# A helical minibinder on 2-C-methyl-D-erythritol 2,4-cyclodiphosphate synthase

The binder covers a sheet of β-strands, together with the bordering loops and helical segments, on 2-C-methyl-D-erythritol 2,4-cyclodiphosphate synthase from Acidothermus cellulolyticus. It is a 71-residue minibinder with two helices.

Target sequence: MTAALLPRVGIGVDVHPFSPDRPLWLAGLHWPGEPGLAGHSDADVVIHALCNALLSAAGLGDLGTQFGTAEPEWRDAAGTRLLTETVRLVRDAGYAVGNAAVQLLGERPKLRERRTEAEQLLTETVGAPIALSAATTDGLGFLGRRDGLAAVATALVFPAR

Starting binder sequence: GEEEEREEELEAFREELEEFAPELREEAVRQAERQLPGNPDPEDFAMLVLEIAERLARRFIKVIAKRHRAS

In silico complex, binder last:
Amino acid sequence: MTAALLPRVGIGVDVHPFSPDRPLWLAGLHWPGEPGLAGHSDADVVIHALCNALLSAAGLGDLGTQFGTAEPEWRDAAGTRLLTETVRLVRDAGYAVGNAAVQLLGERPKLRERRTEAEQLLTETVGAPIALSAATTDGLGFLGRRDGLAAVATALVFPAR
Amino acid sequence: GEEEEREEELEAFREELEEFAPELREEAVRQAERQLPGNPDPEDFAMLVLEIAERLARRFIKVIAKRHRAS
């Protein structure tokens, strides 16, 4: 099919409520002194959105489709393990990752001083350039109330030779 | 209680995001087709689709986050 030879675009999203007694993991990094997020794994909303975008681009659904929510193996998995497996699935489906971008949405933490560190870890994990940015909703909604964090990701993949 | 209501609000928000993500991609494609008519280079087209999709997603998230505010 001619369409299978074209670049493909994916979009992924995720959101997690805060769970203050948990450690915060974002973009594969630990963030001391910040409230953590609730979820099945380390609840890394950045990595989850990125995984969803990569899977979307490859036509593989989302994290729920590939890993399920009831699978014991992945229930408490570190986000970087999920990302590594996601990249493997994308490659097995016949695609190479071109690049991706993730925007973290919420009031805290501020990414500025650790952005390069986070981008390096994500890029090393995926094997392709990953950009990370942040924005607030200017005080609006549950994100402005600091009830949780959200992320949106976009990804580009190419057919592998 | 109050915590259960908060969790339900966030789950509803998650579901809305997940339902809308495919629609964002489709709308981004439609907008890119209007901006690059004819037979554009596939890589140029894909990059424009990504740019539009990110913009639409940011706007959509702000809209639905506002709808779930109780103040």

All structures and effects on binding described here are inferred by computation, not observed in experiments. Each design mutates the reference, the best binder so far, and is compared with it. The first reference is the starting binder, which cannot be placed reliably on the target, so its contacts are unknown.

## Positions along the binder

Mutating glutamate 43 to glutamine removes a negative charge from helix 2 while keeping the side chain's size. Predicted affinity is essentially unchanged, the placement stays uncertain, and the mutation is not kept.

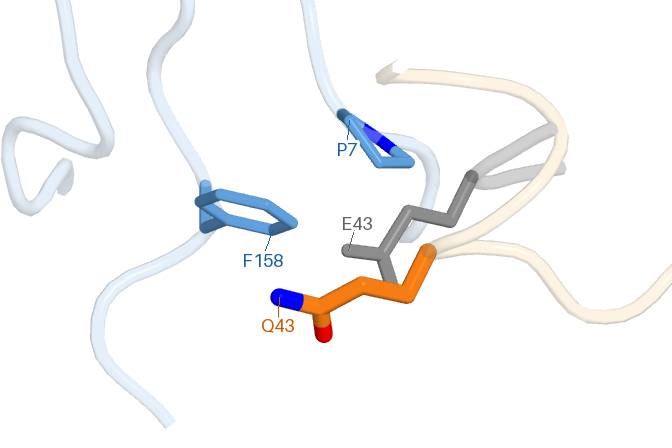
Binder glutamate 43 (gray) to glutamine (orange), with target Pro7 and Phe158 in blue. Each close-up shows one of several predicted models, with close polar atoms joined by dashes; the description keeps to bonds found in a majority of the models.

Alanine 46 to leucine adds nonpolar bulk to helix 2. It is predicted to impair binding, so alanine stays. Without a dependable arrangement of the two chains, no contact explains the loss.

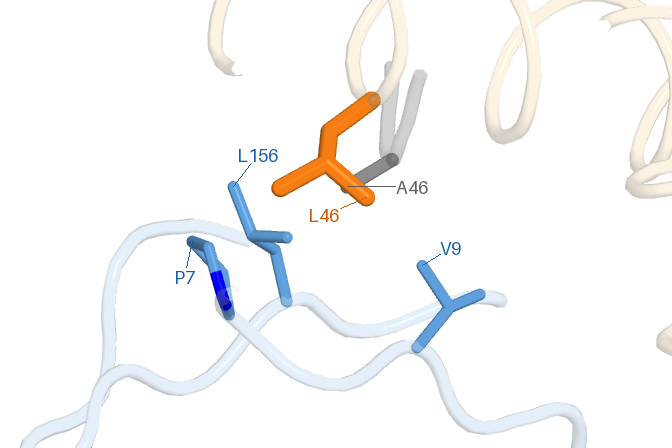
Alanine 46 to leucine, with target Pro7, Val9 and Leu156.

In helix 1, the next design changes arginine 14 to proline. Predicted affinity decreases, and arginine is retained. Contacts remain unresolved, but proline lacks a backbone amide hydrogen and may disrupt the helix.

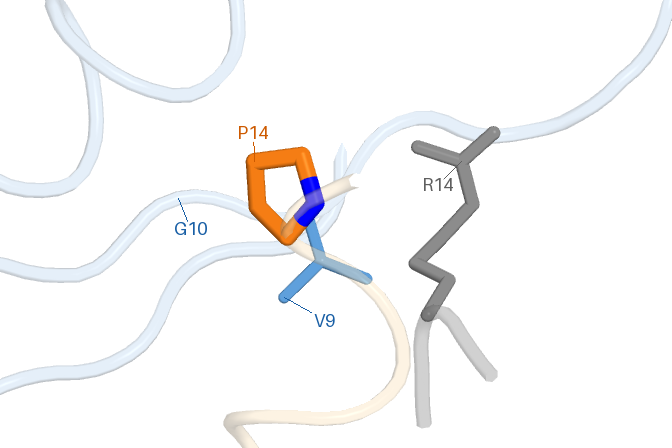
Arginine 14 to proline, with the old binder overlaid on the new pose and target Val9 and Gly10 shown.

Isoleucine 61 to glutamine makes a hydrophobic position in helix 2 polar. This design is predicted to bind more weakly and is set aside. Lost nonpolar surface may matter, although the interface is still undefined.

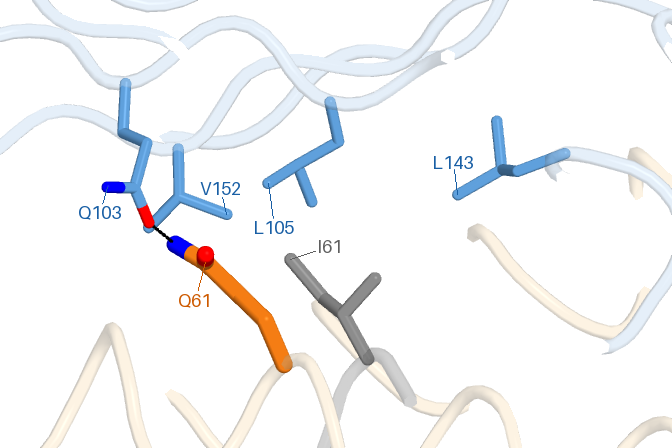
Isoleucine 61 to glutamine, with target Gln103, Leu105, Leu143 and Val152.

Arginine 25 to threonine puts a short, neutral side chain in helix 1. The mutation is predicted to impair binding and is dropped. The modelled complex is too uncertain to show why.

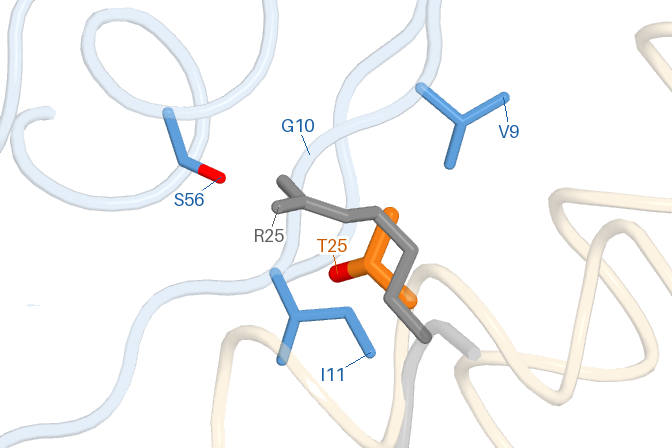
Arginine 25 to threonine, with target Val9, Gly10, Ile11 and Ser56.

Glutamate 18 to arginine reverses a charge in the same helix. Predicted affinity holds about level, no clear binding mode emerges, and the reference stands.

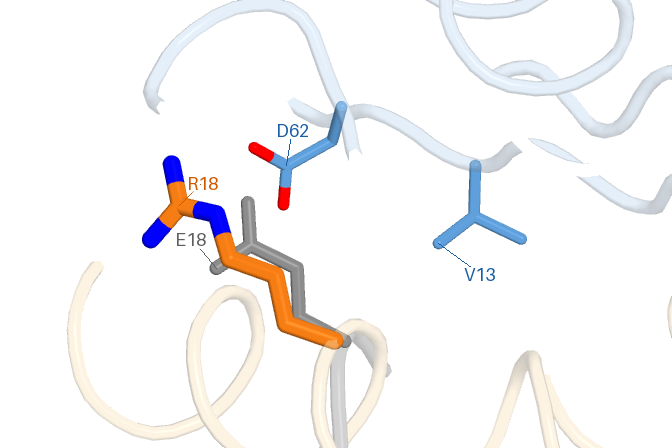
Glutamate 18 to arginine, with target Val13 and Asp62.

Back in helix 2, glutamate 43 to asparagine both shortens and neutralizes the side chain. The design is predicted to bind about as tightly as the reference and is not adopted. As with glutamine, removing this charge leaves the placement unsettled.

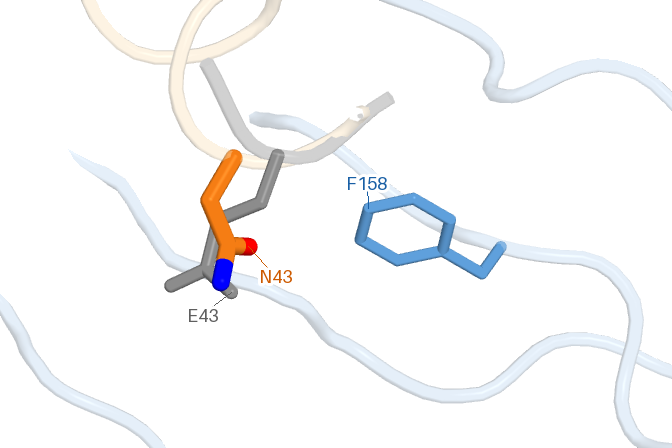
Glutamate 43 to asparagine, with the old binder overlaid on the new pose and target Phe158 shown.

Arginine 69 to glutamate reverses a charge in the binder's C-terminal loop. It has little predicted effect on binding and yields no reliable contacts, so the starting binder remains the reference.

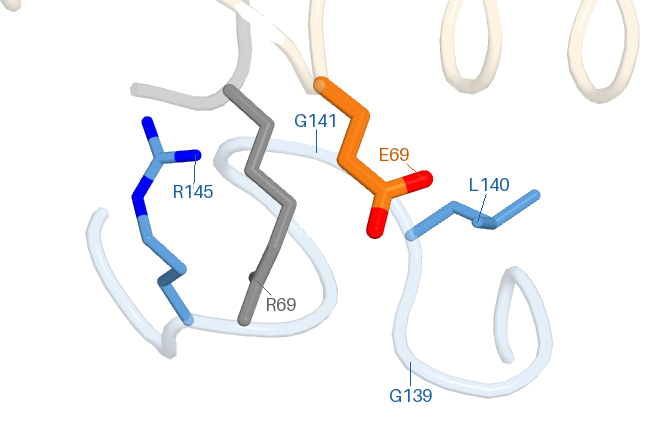
Arginine 69 to glutamate, with target Gly139, Leu140, Gly141 and Arg145.

## The sheet face and its rim

One design combines glutamate 43 to leucine with glutamate 54 to methionine, replacing two helix 2 residues whose partners are unknown. Predicted affinity increases, and both mutations enter the reference. The binder now has a defined position: its Leu43 rests against target Phe158, and its Met54 lies on target Ala101, Val152, Ala153 and Thr154. This largely nonpolar surface probably accepts hydrophobic side chains more readily than carboxylates, which are costly to bury. Neither mutation is tested alone, so the credit belongs to the pair.

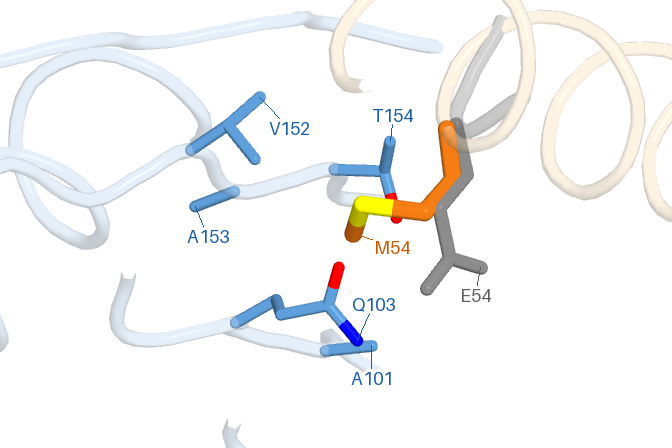
Glutamate 54 to methionine, with target Ala101, Gln103, Val152, Ala153 and Thr154.

Leucine 10 to phenylalanine enlarges a helix 1 residue that touches target Pro17 and Phe142. The design is predicted to bind more tightly and becomes the reference. The ring keeps both partners and also reaches target Val15, His16, Asp147 and Gly148, while binder Arg6 gains contact with target Pro17. The broader side chain likely fills space that leucine leaves open.

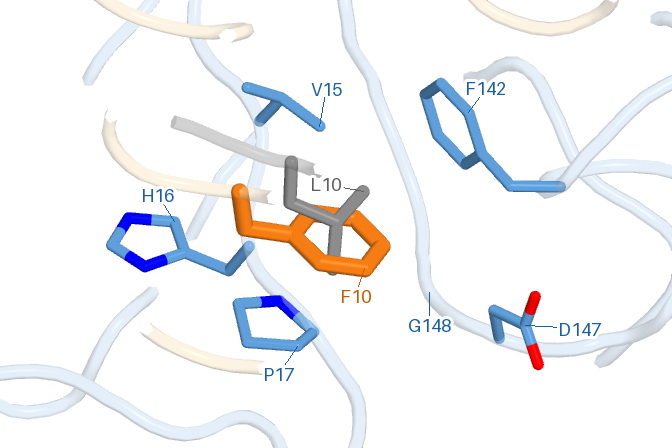
Leucine 10 to phenylalanine, with target Val15, His16, Pro17, Phe142, Asp147 and Gly148.

Arginine 58 to valine replaces a helix 2 residue that lies against target Gln103 and Leu105 and hydrogen-bonds to the former. The mutation is predicted to improve binding and is carried forward. Valine keeps only the Leu105 contact, and elsewhere binder Arg6 forms a salt bridge with target Asp147. A compact, uncharged residue may seat the helix well enough to outweigh the lost hydrogen bond, though the distant bridge could also contribute.

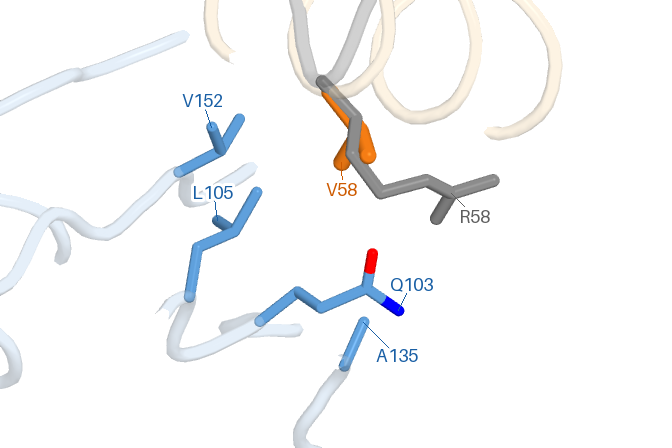
Arginine 58 to valine, with target Gln103, Leu105, Ala135 and Val152.

Methionine 54 to tyrosine alters a residue that now spans two target strands, from Ala101 to Gln103 and from Val152 to Thr154. Predicted affinity decreases sharply, and methionine stays. Tyrosine touches only target Gln103, Val152 and Thr154. Binder Ala57 gains contact with target Ile11, but binder Ile61 loses target Val152 and the salt bridge from binder Arg6 disappears. The rigid ring probably cannot follow the sheet as flexible methionine does, and so shifts the binder.

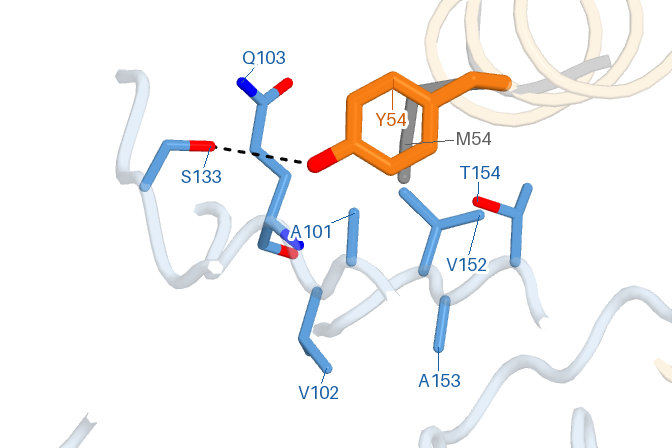
Methionine 54 to tyrosine, with target Ala101 to Gln103, Ser133 and Val152 to Thr154.

Phenylalanine 10 to valine shrinks the residue lying among target Val15, His16, Pro17, Phe142, Asp147 and Gly148. This design is predicted to bind more weakly and is discarded. Valine reaches only target Val15, Pro17 and Phe142. Binder Leu17 also loses target Val15, and binder Ala65 loses target Leu143 and its backbone hydrogen bond to target Phe142. Binder Glu9 gains a salt bridge with target Arg145, but like charges also draw close across the interface. Phenylalanine outperforms both leucine and valine, suggesting that this site rewards being filled.

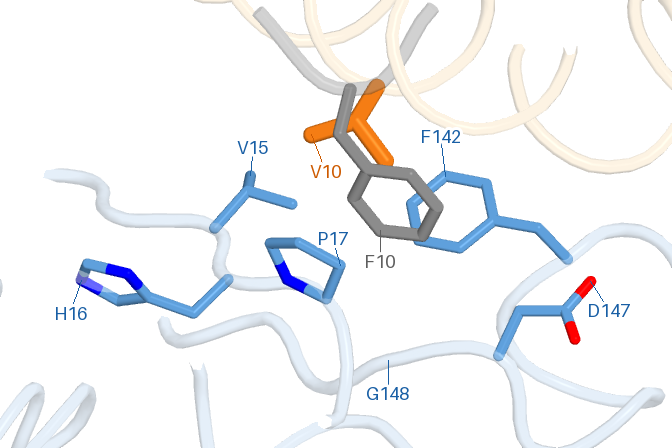
Phenylalanine 10 to valine, with target Val15, His16, Pro17, Phe142, Asp147 and Gly148.

The next design pairs leucine 43 to valine with isoleucine 61 to glutamate. In the reference, the leucine meets target Phe158, and the isoleucine covers target Leu105, Ala150 and Val152. Together the mutations are predicted to impair binding severely, and neither is kept. The binder no longer has a reliable placement. A charge on this nonpolar patch is a plausible cause, consistent with the earlier glutamine at position 61, but the shorter residue at 43 may share responsibility.

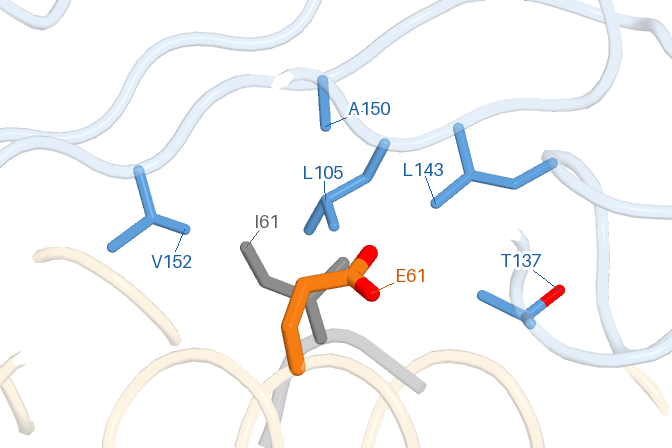
Isoleucine 61 to glutamate, with target Leu105, Thr137, Leu143, Ala150 and Val152.

## Around target Phe142

Phenylalanine 13 to leucine changes a helix 1 residue that contacts target Val15 and Phe142. Predicted affinity increases, making this design the reference. Leucine keeps only Phe142, and the gains appear elsewhere. Binder Lys62 forms a salt bridge with target Asp138 and leans on target Leu140, while binder His68 gains a backbone hydrogen bond with target Arg145. Binder Met54 and Val58 lose target Val102 and Leu105, respectively. The smaller residue may let the binder settle toward this rim of the site; its own contacts do not explain the result.

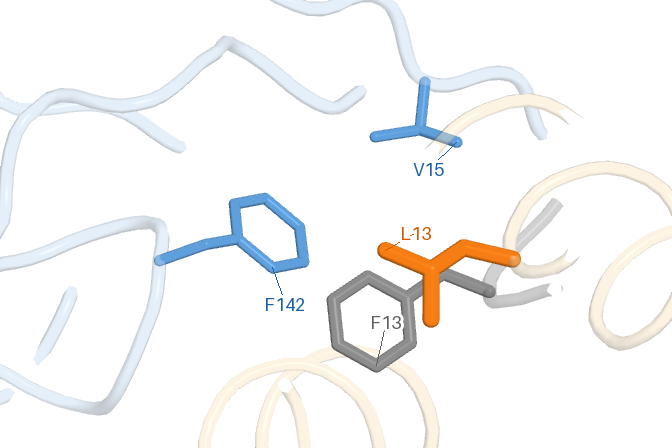
Phenylalanine 13 to leucine, with target Val15 and Phe142.

## The strands beneath helix 2 and the target's Pro17 loop

Leucine 50 to methionine exchanges a helix 2 residue sitting on target Val9, Thr154, Ala155 and Leu156. Predicted affinity is about the same, so leucine stays. Methionine touches the same residues, and although binder Met54 regains target Val102 and binder Lys62 adds a hydrogen bond to target Thr136, the two side chains appear to serve equally well.

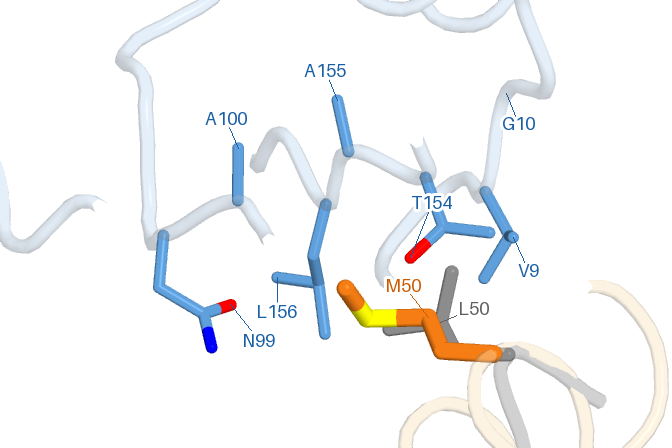
Leucine 50 to methionine, with target residues including Val9, Thr154, Ala155 and Leu156.

Another design combines arginine 6 to methionine with valine 58 to alanine, at positions that now touch target Pro17 and Ala135, respectively. It is predicted to bind more weakly and is not adopted. Methionine still meets Pro17, whereas alanine only grazes target Gln103, Leu105 and Val152. Binder Arg25 gains a hydrogen bond to target Ser56 and binder Met54 reaches target Val102, but binder Lys62 loses its hold on target Thr136, Asp138 and Leu140. Alanine may be too small to support this part of helix 2, though the two mutations' effects cannot be separated.

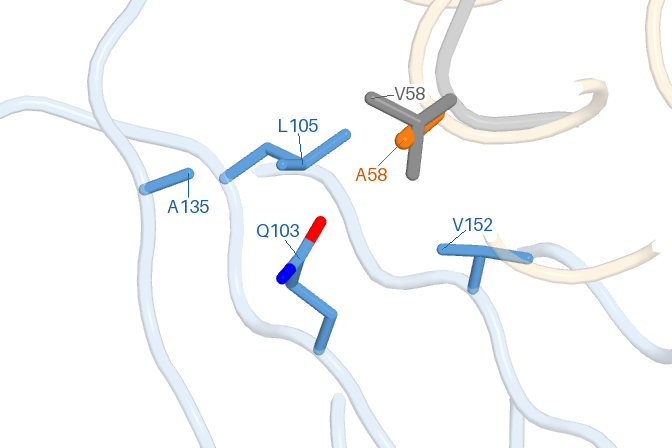
Valine 58 to alanine, with target Gln103, Leu105, Ala135 and Val152.

## The whole interface

The best design carries leucine 10 to phenylalanine, phenylalanine 13 to leucine, glutamate 43 to leucine, glutamate 54 to methionine and arginine 58 to valine. It is predicted to bind far more tightly than the starting binder, through a confidently modelled interface.

Final binder sequence: GEEEEREEEFEALREELEEFAPELREEAVRQAERQLPGNPDPLDFAMLVLEIAMRLAVRFIKVIAKRHRAS

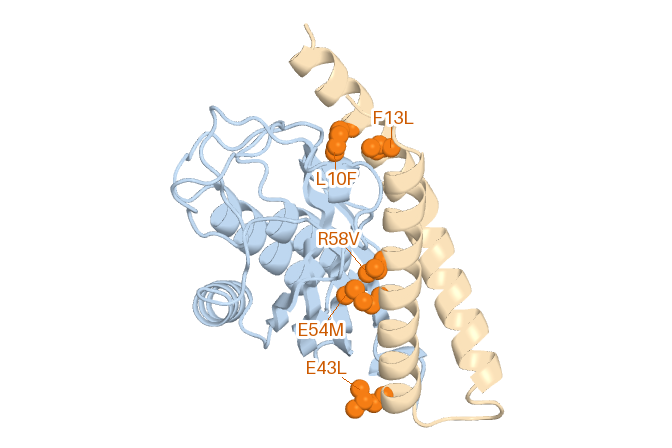
The final complex, with the target pale blue, the binder pale orange and the side chains that differ from the start as orange spheres.

The predictions favor a nonpolar stripe along binder helix 2 against the target's sheet: leucine at 43, leucine or methionine at 50, flexible methionine at 54, compact valine at 58 and isoleucine at 61. On helix 1, they favor a large aromatic residue at 10, between target Pro17 and Phe142, alongside the smaller leucine at 13. Polar contacts border this core in the model, with salt bridges from binder Arg14 to target Asp14 and from binder Lys62 to target Asp138, and a hydrogen bond from binder Arg25 to the backbone of target Val9.

In the binder, the predictions disfavor tyrosine at 54, a small residue at 10 and a polar one at 61. On the less certain evidence of the starting binder's variants, they also argue against proline at 14, threonine at 25 and leucine at 46. Overall, they favor hydrophobic side chains sized to each patch over added bulk alone.